# An antibody Fv against a bacterial cytoplasmic protein

The target was a bacterial cytoplasmic protein, possibly just one domain of it. Its site was a largely helical surface, flanked by loops, that mixed basic and aromatic side chains.

Target sequence: MYRQLSLFSEEDDEEQQERKEIDDIDLNPLFERLAQSKFRSSFYLNAKDQEYIRQKGWKKIEESTREIIAKRLAPAAIPNDGKQTPMRHGIFPPFIAQHATGCCCRNCLEKWHGIPKGKPLTMKEQIYITRVVMEWLHRQY

Starting Fv, heavy chain (HC) and light chain (LC): VH: EVKLLESGPGLVAPSESLSITCTISGFSITENHISWIRQPPGKGLEWLGVIFVNGKKSFNSLFKSRLSITRDNSKSQVFLEMDSLQTDDTAMYYCAKSLNFPAMDYWGQGTSVTVSS VL: EIVMTQSPKFMSTSIGDRVNITCKATQNVENEVTWYQQKPGQSPQALIFLASDRATGVPARFTGSGSGTDFTLTINNVKSEDLADYFCLQLDGDPLTFGSGTKLEIK

The site centered on target residues 35 to 44, joined by K83, M87, C108, K111 and W112. Numbering runs sequentially along each chain, not by an antibody scheme, and residues without an HC or LC label belong to the target.

All structures and binding effects were computed rather than measured, and may be mistaken. Each round was built on and compared with the template, the best design up to that point.

## Around target K38 and F39

Round 1 combined HC S58L + HC P102M + LC L91N, and predicted affinity fell sharply. In the template, HC S58 hydrogen-bonded to K38, HC P102 lay against K38, F39 and S42, and LC L91 met F39 through both side chain and backbone. The variant could not be placed reliably on the target. It had given up a hydroxyl, a rigid ring and a nonpolar contact together, so no single loss could be blamed.

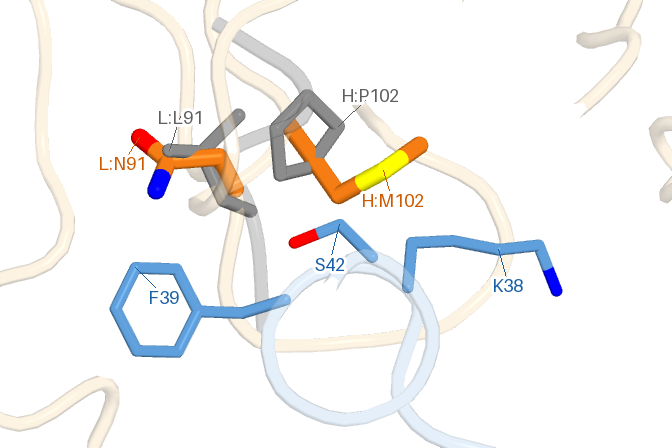
HC P102M + LC L91N laid onto the template's pose near target K38, F39 and S42, with old side chains gray, new ones orange and target residues blue. In every panel, a dashed line is a polar contact in that particular model; only those that persist from model to model count as bonds in the text.

In round 2, LC E32N brought a large fall in predicted affinity. The glutamate had rested on F39 and formed a salt bridge with R40. Asparagine is shorter and neutral, which probably explains why no dependable binding geometry emerged.

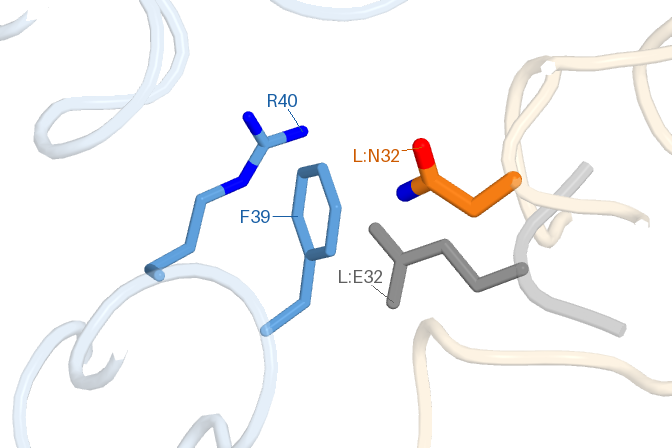
LC E32N beside target F39 and R40.

Predicted affinity also fell steeply with HC N54K + HC S58D + LC L91V in round 3. HC N54 had only grazed Y44, whereas HC S58 and LC L91 held K38 and F39. Valine may have been too short to cover F39, but the variant's placement was uncertain and the replacements were not separated.

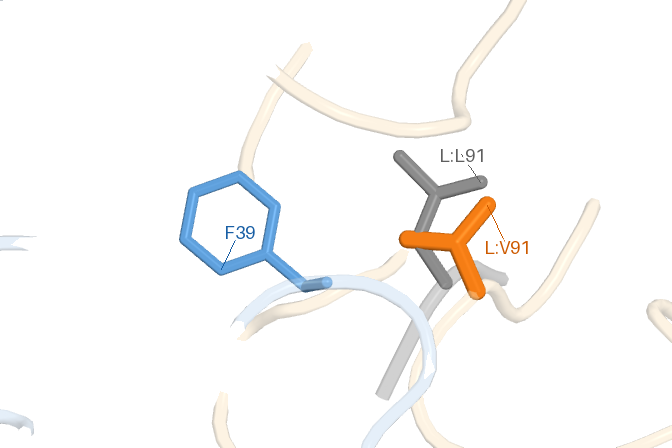
LC L91V next to target F39.

Round 4 tried HC F52T + HC V53Y + LC L91Y, for another large fall in predicted affinity. HC F52 had covered S41 and S42, and HC V53 had leaned on Y44. Removing that phenyl ring while adding bulky tyrosines over Y44 and F39 plausibly spoiled the fit, and no convincing complex was obtained.

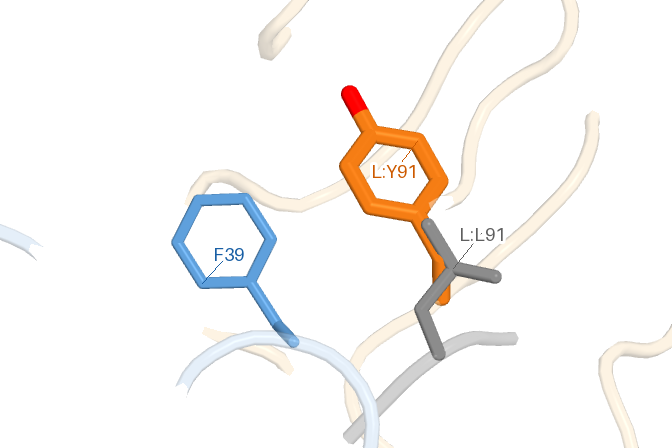
LC L91Y next to target F39.

## The CDR-H3 loop

With HC N100P alone, in round 5, predicted affinity fell a long way. The asparagine had merely brushed S42, F43 and H89, so lost contacts hardly explained the poorly defined complex. Proline restricts the backbone and may have disagreed with the rest of this loop as it then stood.

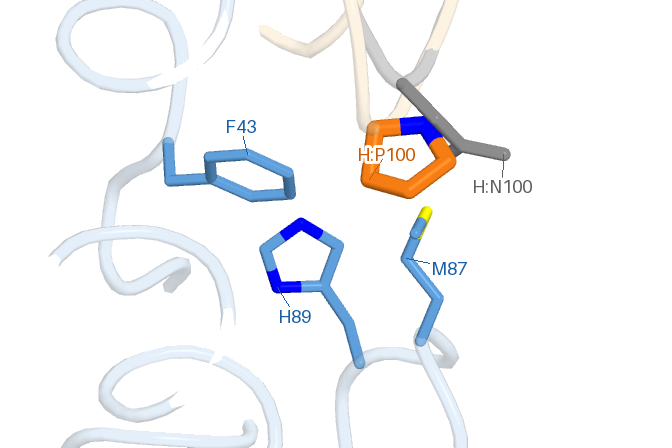
HC N100P with target F43, M87 and H89.

Round 6 introduced HC A103E, and predicted affinity fell heavily. The alanine had no lasting contact with the target, and the variant had no trustworthy placement, so contacts offered no explanation. A larger, charged side chain may have disturbed the base of the loop.

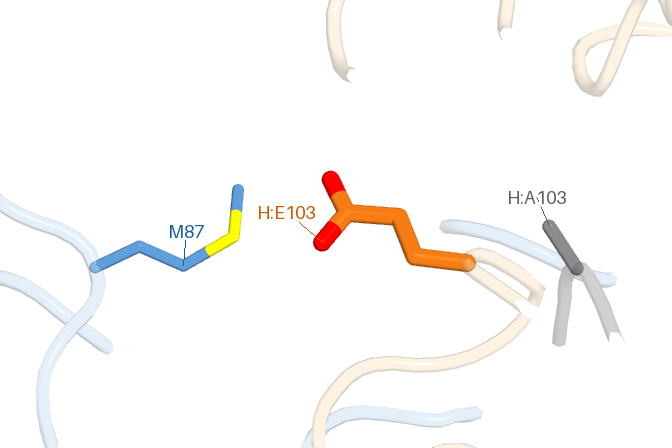
HC A103E near target M87.

HC N100I, in round 7, gave a clear fall in predicted affinity. Isoleucine settled against F43 and M87, natural partners for a nonpolar side chain. Elsewhere, however, HC F52 came away from S41, LC L91 lost its packing on F39, and LC L96 left K38. The local gain apparently came at the expense of the wider fit.

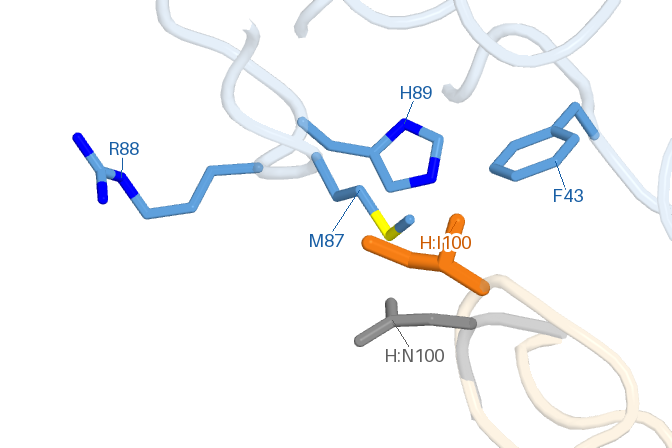
HC N100I among target F43, M87, R88 and H89.

In round 8, predicted affinity fell sharply with HC F101L. The phenylalanine had lain against F39, while the leucine variant found no well-defined position on the target. Staying hydrophobic was not enough, which suggested that shape mattered in this loop.

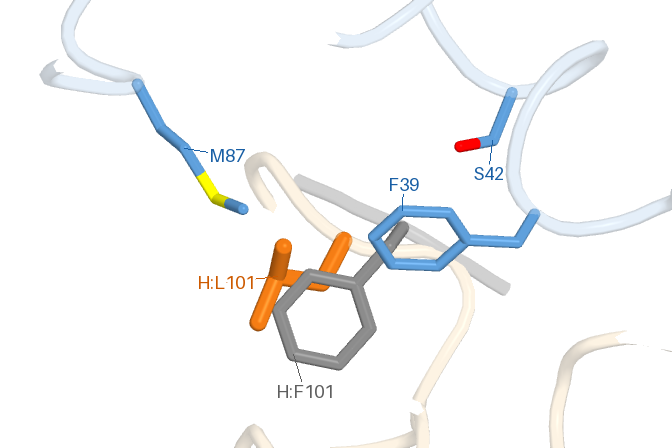
HC F101L with target F39, S42 and M87.

## Along the target stretch from K38 to Y44

Round 9 made the conservative replacement LC E32D, and predicted affinity fell steeply. Aspartate kept the charge that had paired with R40, yet the complex became uncertain. Together with round 2, this suggested that glutamate's length was needed to lie along F39 and still reach R40.

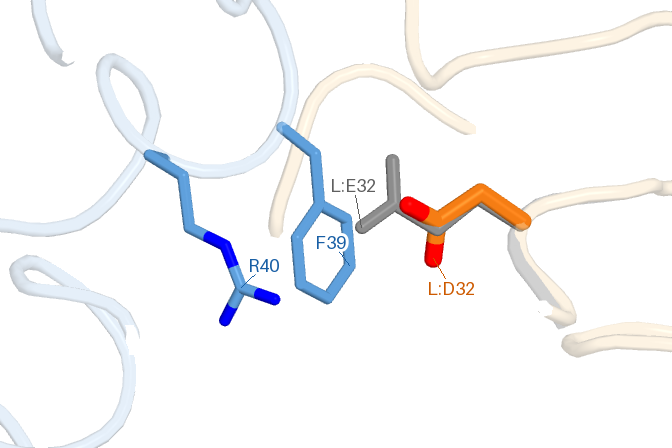
LC E32D laid onto the template's pose beside target F39 and R40.

A large fall in predicted affinity followed HC V53I in round 10. Valine had sat against Y44, and adding just a methylene left no credible binding arrangement. Space there may have been tight, which would also fit the tyrosine tried in round 4.

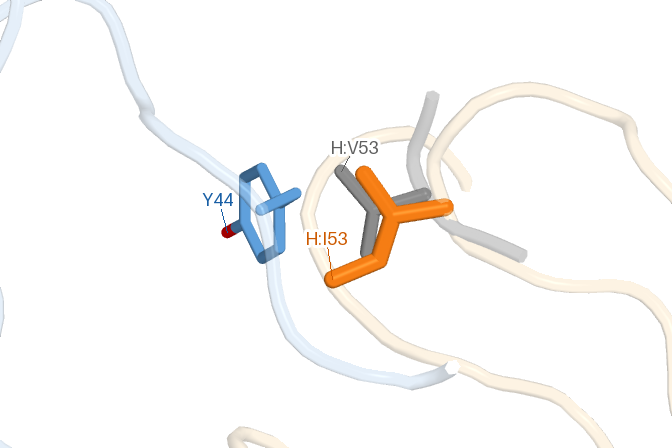
HC V53I next to target Y44.

Round 11 tested HC H33Y, and predicted affinity fell markedly. The histidine had hydrogen-bonded to the S42 backbone while touching S42 and Y44. Tyrosine carries its polar group farther out and probably could not make that bond from the same position. The variant could not be docked with any certainty.

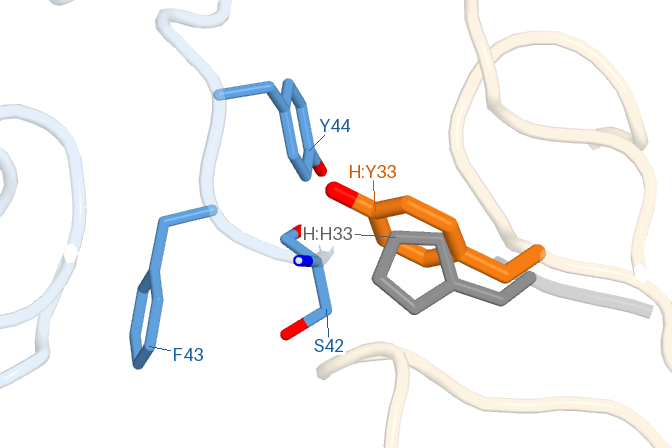
HC H33Y laid onto the template's pose near target S42, F43 and Y44.

For HC V53L + HC N54S + LC L96P, in round 12, the fall in predicted affinity was again large. HC V53 and, faintly, HC N54 had touched Y44, and LC L96 had lain along K38. With the new geometry unresolved, either crowding at Y44 or lost cover for K38 could have been responsible.

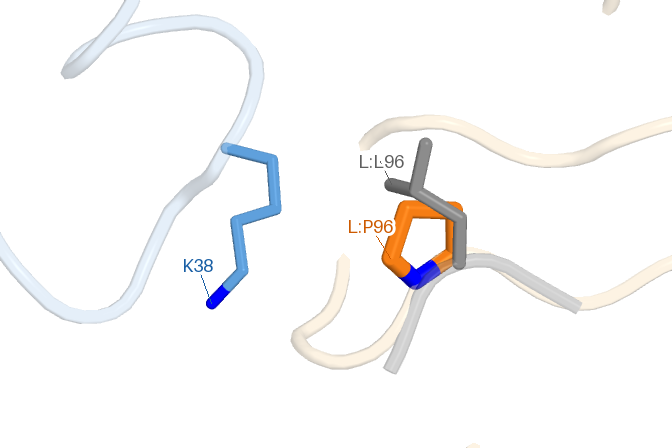
LC L96P laid onto the template's pose beside target K38.

## Where CDR-H3 and CDR-L3 meet the target

Round 13 brought together HC V53M + HC F101R + HC P102W, and predicted affinity fell sharply. The original residues had made nonpolar contacts with Y44, with F39, and with the K38, F39 and S42 cluster, respectively. Arginine added positive charge near a basic surface, and tryptophan and methionine added bulk. Any of these might account for the lack of a reliable complex.

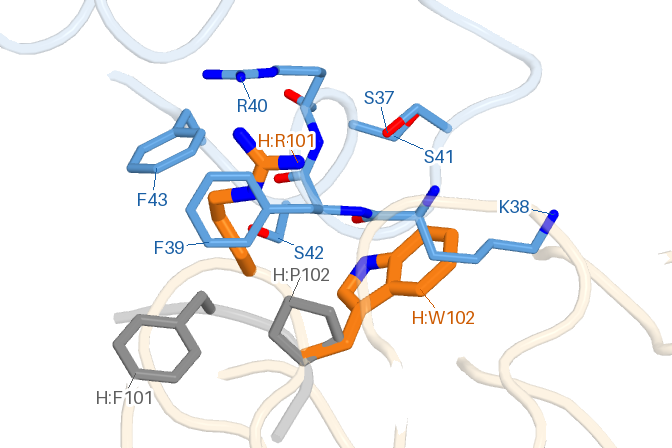
HC F101R + HC P102W laid onto the template's pose along target residues S37 to F43.

Round 14 brought together HC N100P + HC F101P + LC P95S, and predicted affinity rose sharply. HC P100 now rested on Y44, and HC P101 kept the contact with F39, so an aromatic ring was not essential there. LC position 95 had no stable target contact before or after.

New hydrogen bonds involving backbone atoms linked HC E31 to Y44, LC D92 to S37 and LC G93 to K38. HC F52 lost touch with S41, and LC D94 stopped packing against K38 but kept its salt bridge.

Consecutive prolines at HC 100 to 102 may have stiffened CDR-H3 in a suitable shape, while serine may have let CDR-L3 relax toward the target. HC N100P alone had lowered predicted affinity, so the credit belonged to the combination. This variant became the template.

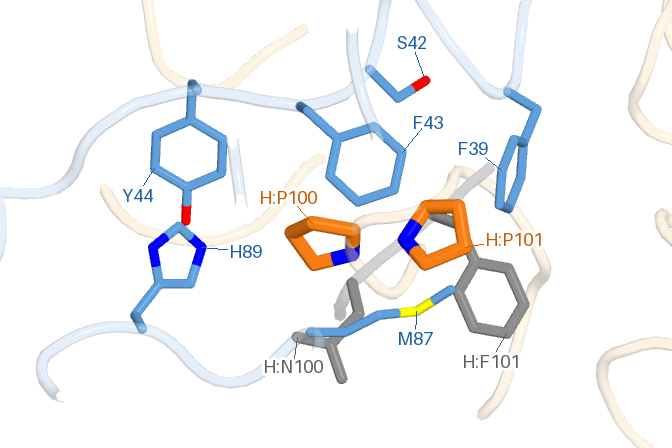
HC N100P + HC F101P with target F39, S42, F43, Y44, M87 and H89.

On that template, round 15 tried LC G93H, and predicted affinity fell steeply. The glycine had made a main-chain hydrogen bond with K38, whereas the histidine variant had no clear seat on the target. Such a close approach probably depended on glycine's small size or backbone freedom.

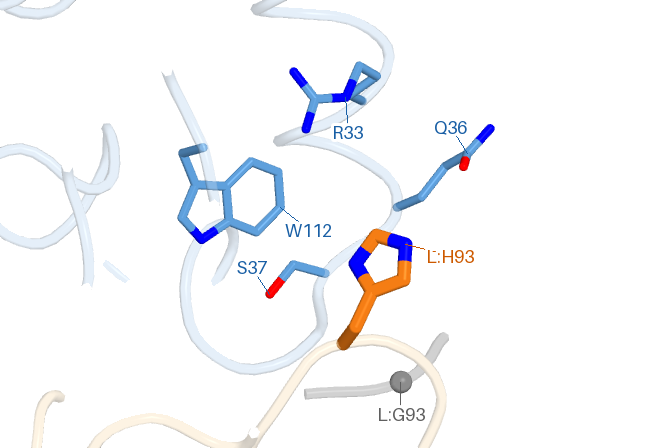
LC G93H near target R33, Q36, S37 and W112.

In round 16, HC S58D + LC D92G + LC D94Q produced a clear fall in predicted affinity. HC D58 formed a salt bridge with K38 in place of serine's hydrogen bond and packing. LC Q94 kept the backbone bonds to Q36 and K38 and added side-chain contact with Q36, but gave up the salt bridge to K38.

LC G92 only skimmed Q36, S37 and K38, losing the bond to S37 and the salt bridge to K111. HC P102 also drew away from K38. The new contacts apparently did not repay the loss of CDR-L3's acidic side chains, though the individual effects remained unknown.

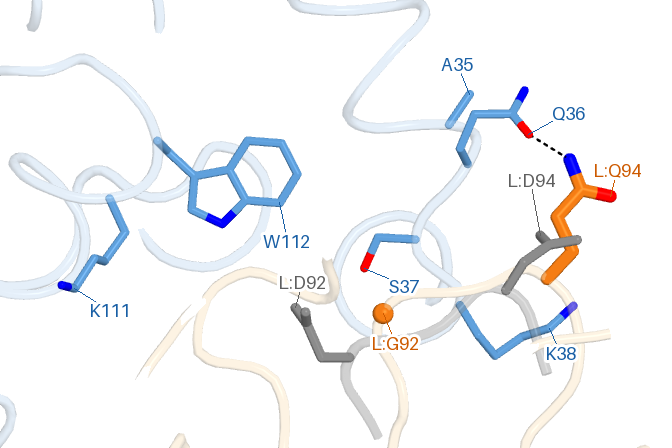
LC D92G + LC D94Q with target Q36, S37, K38, K111 and W112.

Round 17 introduced HC L99G, and predicted affinity rose substantially. Neither leucine nor glycine made lasting contact with the target, but the neighboring HC P100 gained contact with S42. The effect was probably indirect, with glycine giving the rigid prolines room or freedom to settle. This replacement was kept.

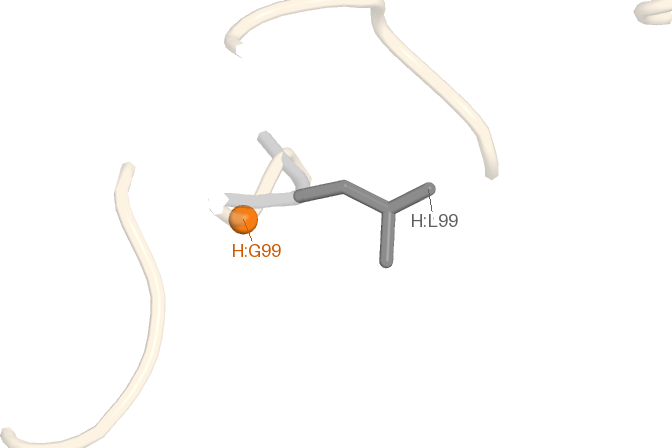
HC L99G, with no target residue close enough to be drawn.

## The assembled interface

The best design overall came from round 17 and carried HC L99G + HC N100P + HC F101P + LC P95S. Its predicted affinity was far above that of the starting Fv, and its interface was modelled with confidence.

Final sequence: VH: EVKLLESGPGLVAPSESLSITCTISGFSITENHISWIRQPPGKGLEWLGVIFVNGKKSFNSLFKSRLSITRDNSKSQVFLEMDSLQTDDTAMYYCAKSGPPPAMDYWGQGTSVTVSS VL: EIVMTQSPKFMSTSIGDRVNITCKATQNVENEVTWYQQKPGQSPQALIFLASDRATGVPARFTGSGSGTDFTLTINNVKSEDLADYFCLQLDGDSLTFGSGTKLEIK

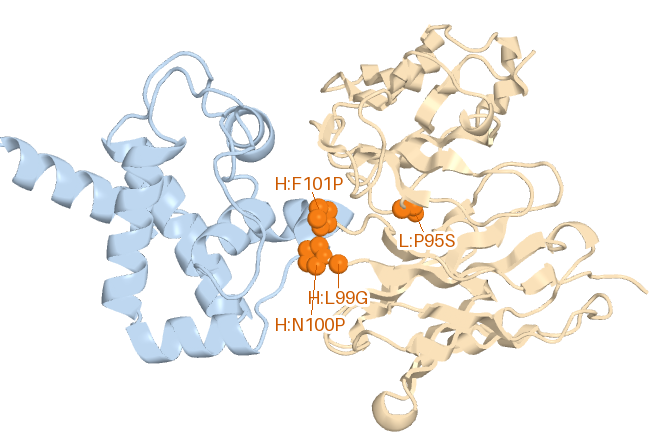
The whole final complex, with the target pale blue, the binder pale orange and side chains that differ from the start as orange spheres.

## What the predictions favor

At the center, the predictions favored compact nonpolar surfaces. Prolines at HC 100 to 102, preceded by glycine and accompanied by LC S95, covered K38, F39, S42, F43, Y44 and M87. Leucines at LC 50 and 91 also enclosed F39, while HC W47, HC S58 and LC L96 flanked K38. HC H33 supplied a hydrogen bond to the S42 backbone, with HC F52 against S42 and a small valine at HC 53 against Y44.

Around that center, the target's basic residues were matched by light-chain acids. LC E30 paired with R40 and K111, LC E32 with R40, LC D53 with K83, LC D92 with K111 and LC D94 with K38. Glycine at LC 93 suited the close backbone pairing with K38.

The predictions argued against shortening LC E32, enlarging HC H33, HC V53 or LC G93, placing glutamate at HC 103, and stripping the acids from CDR-L3. They also favored judging CDR-H3 replacements in combination, since the same proline appeared in both a large fall and a large rise in predicted affinity.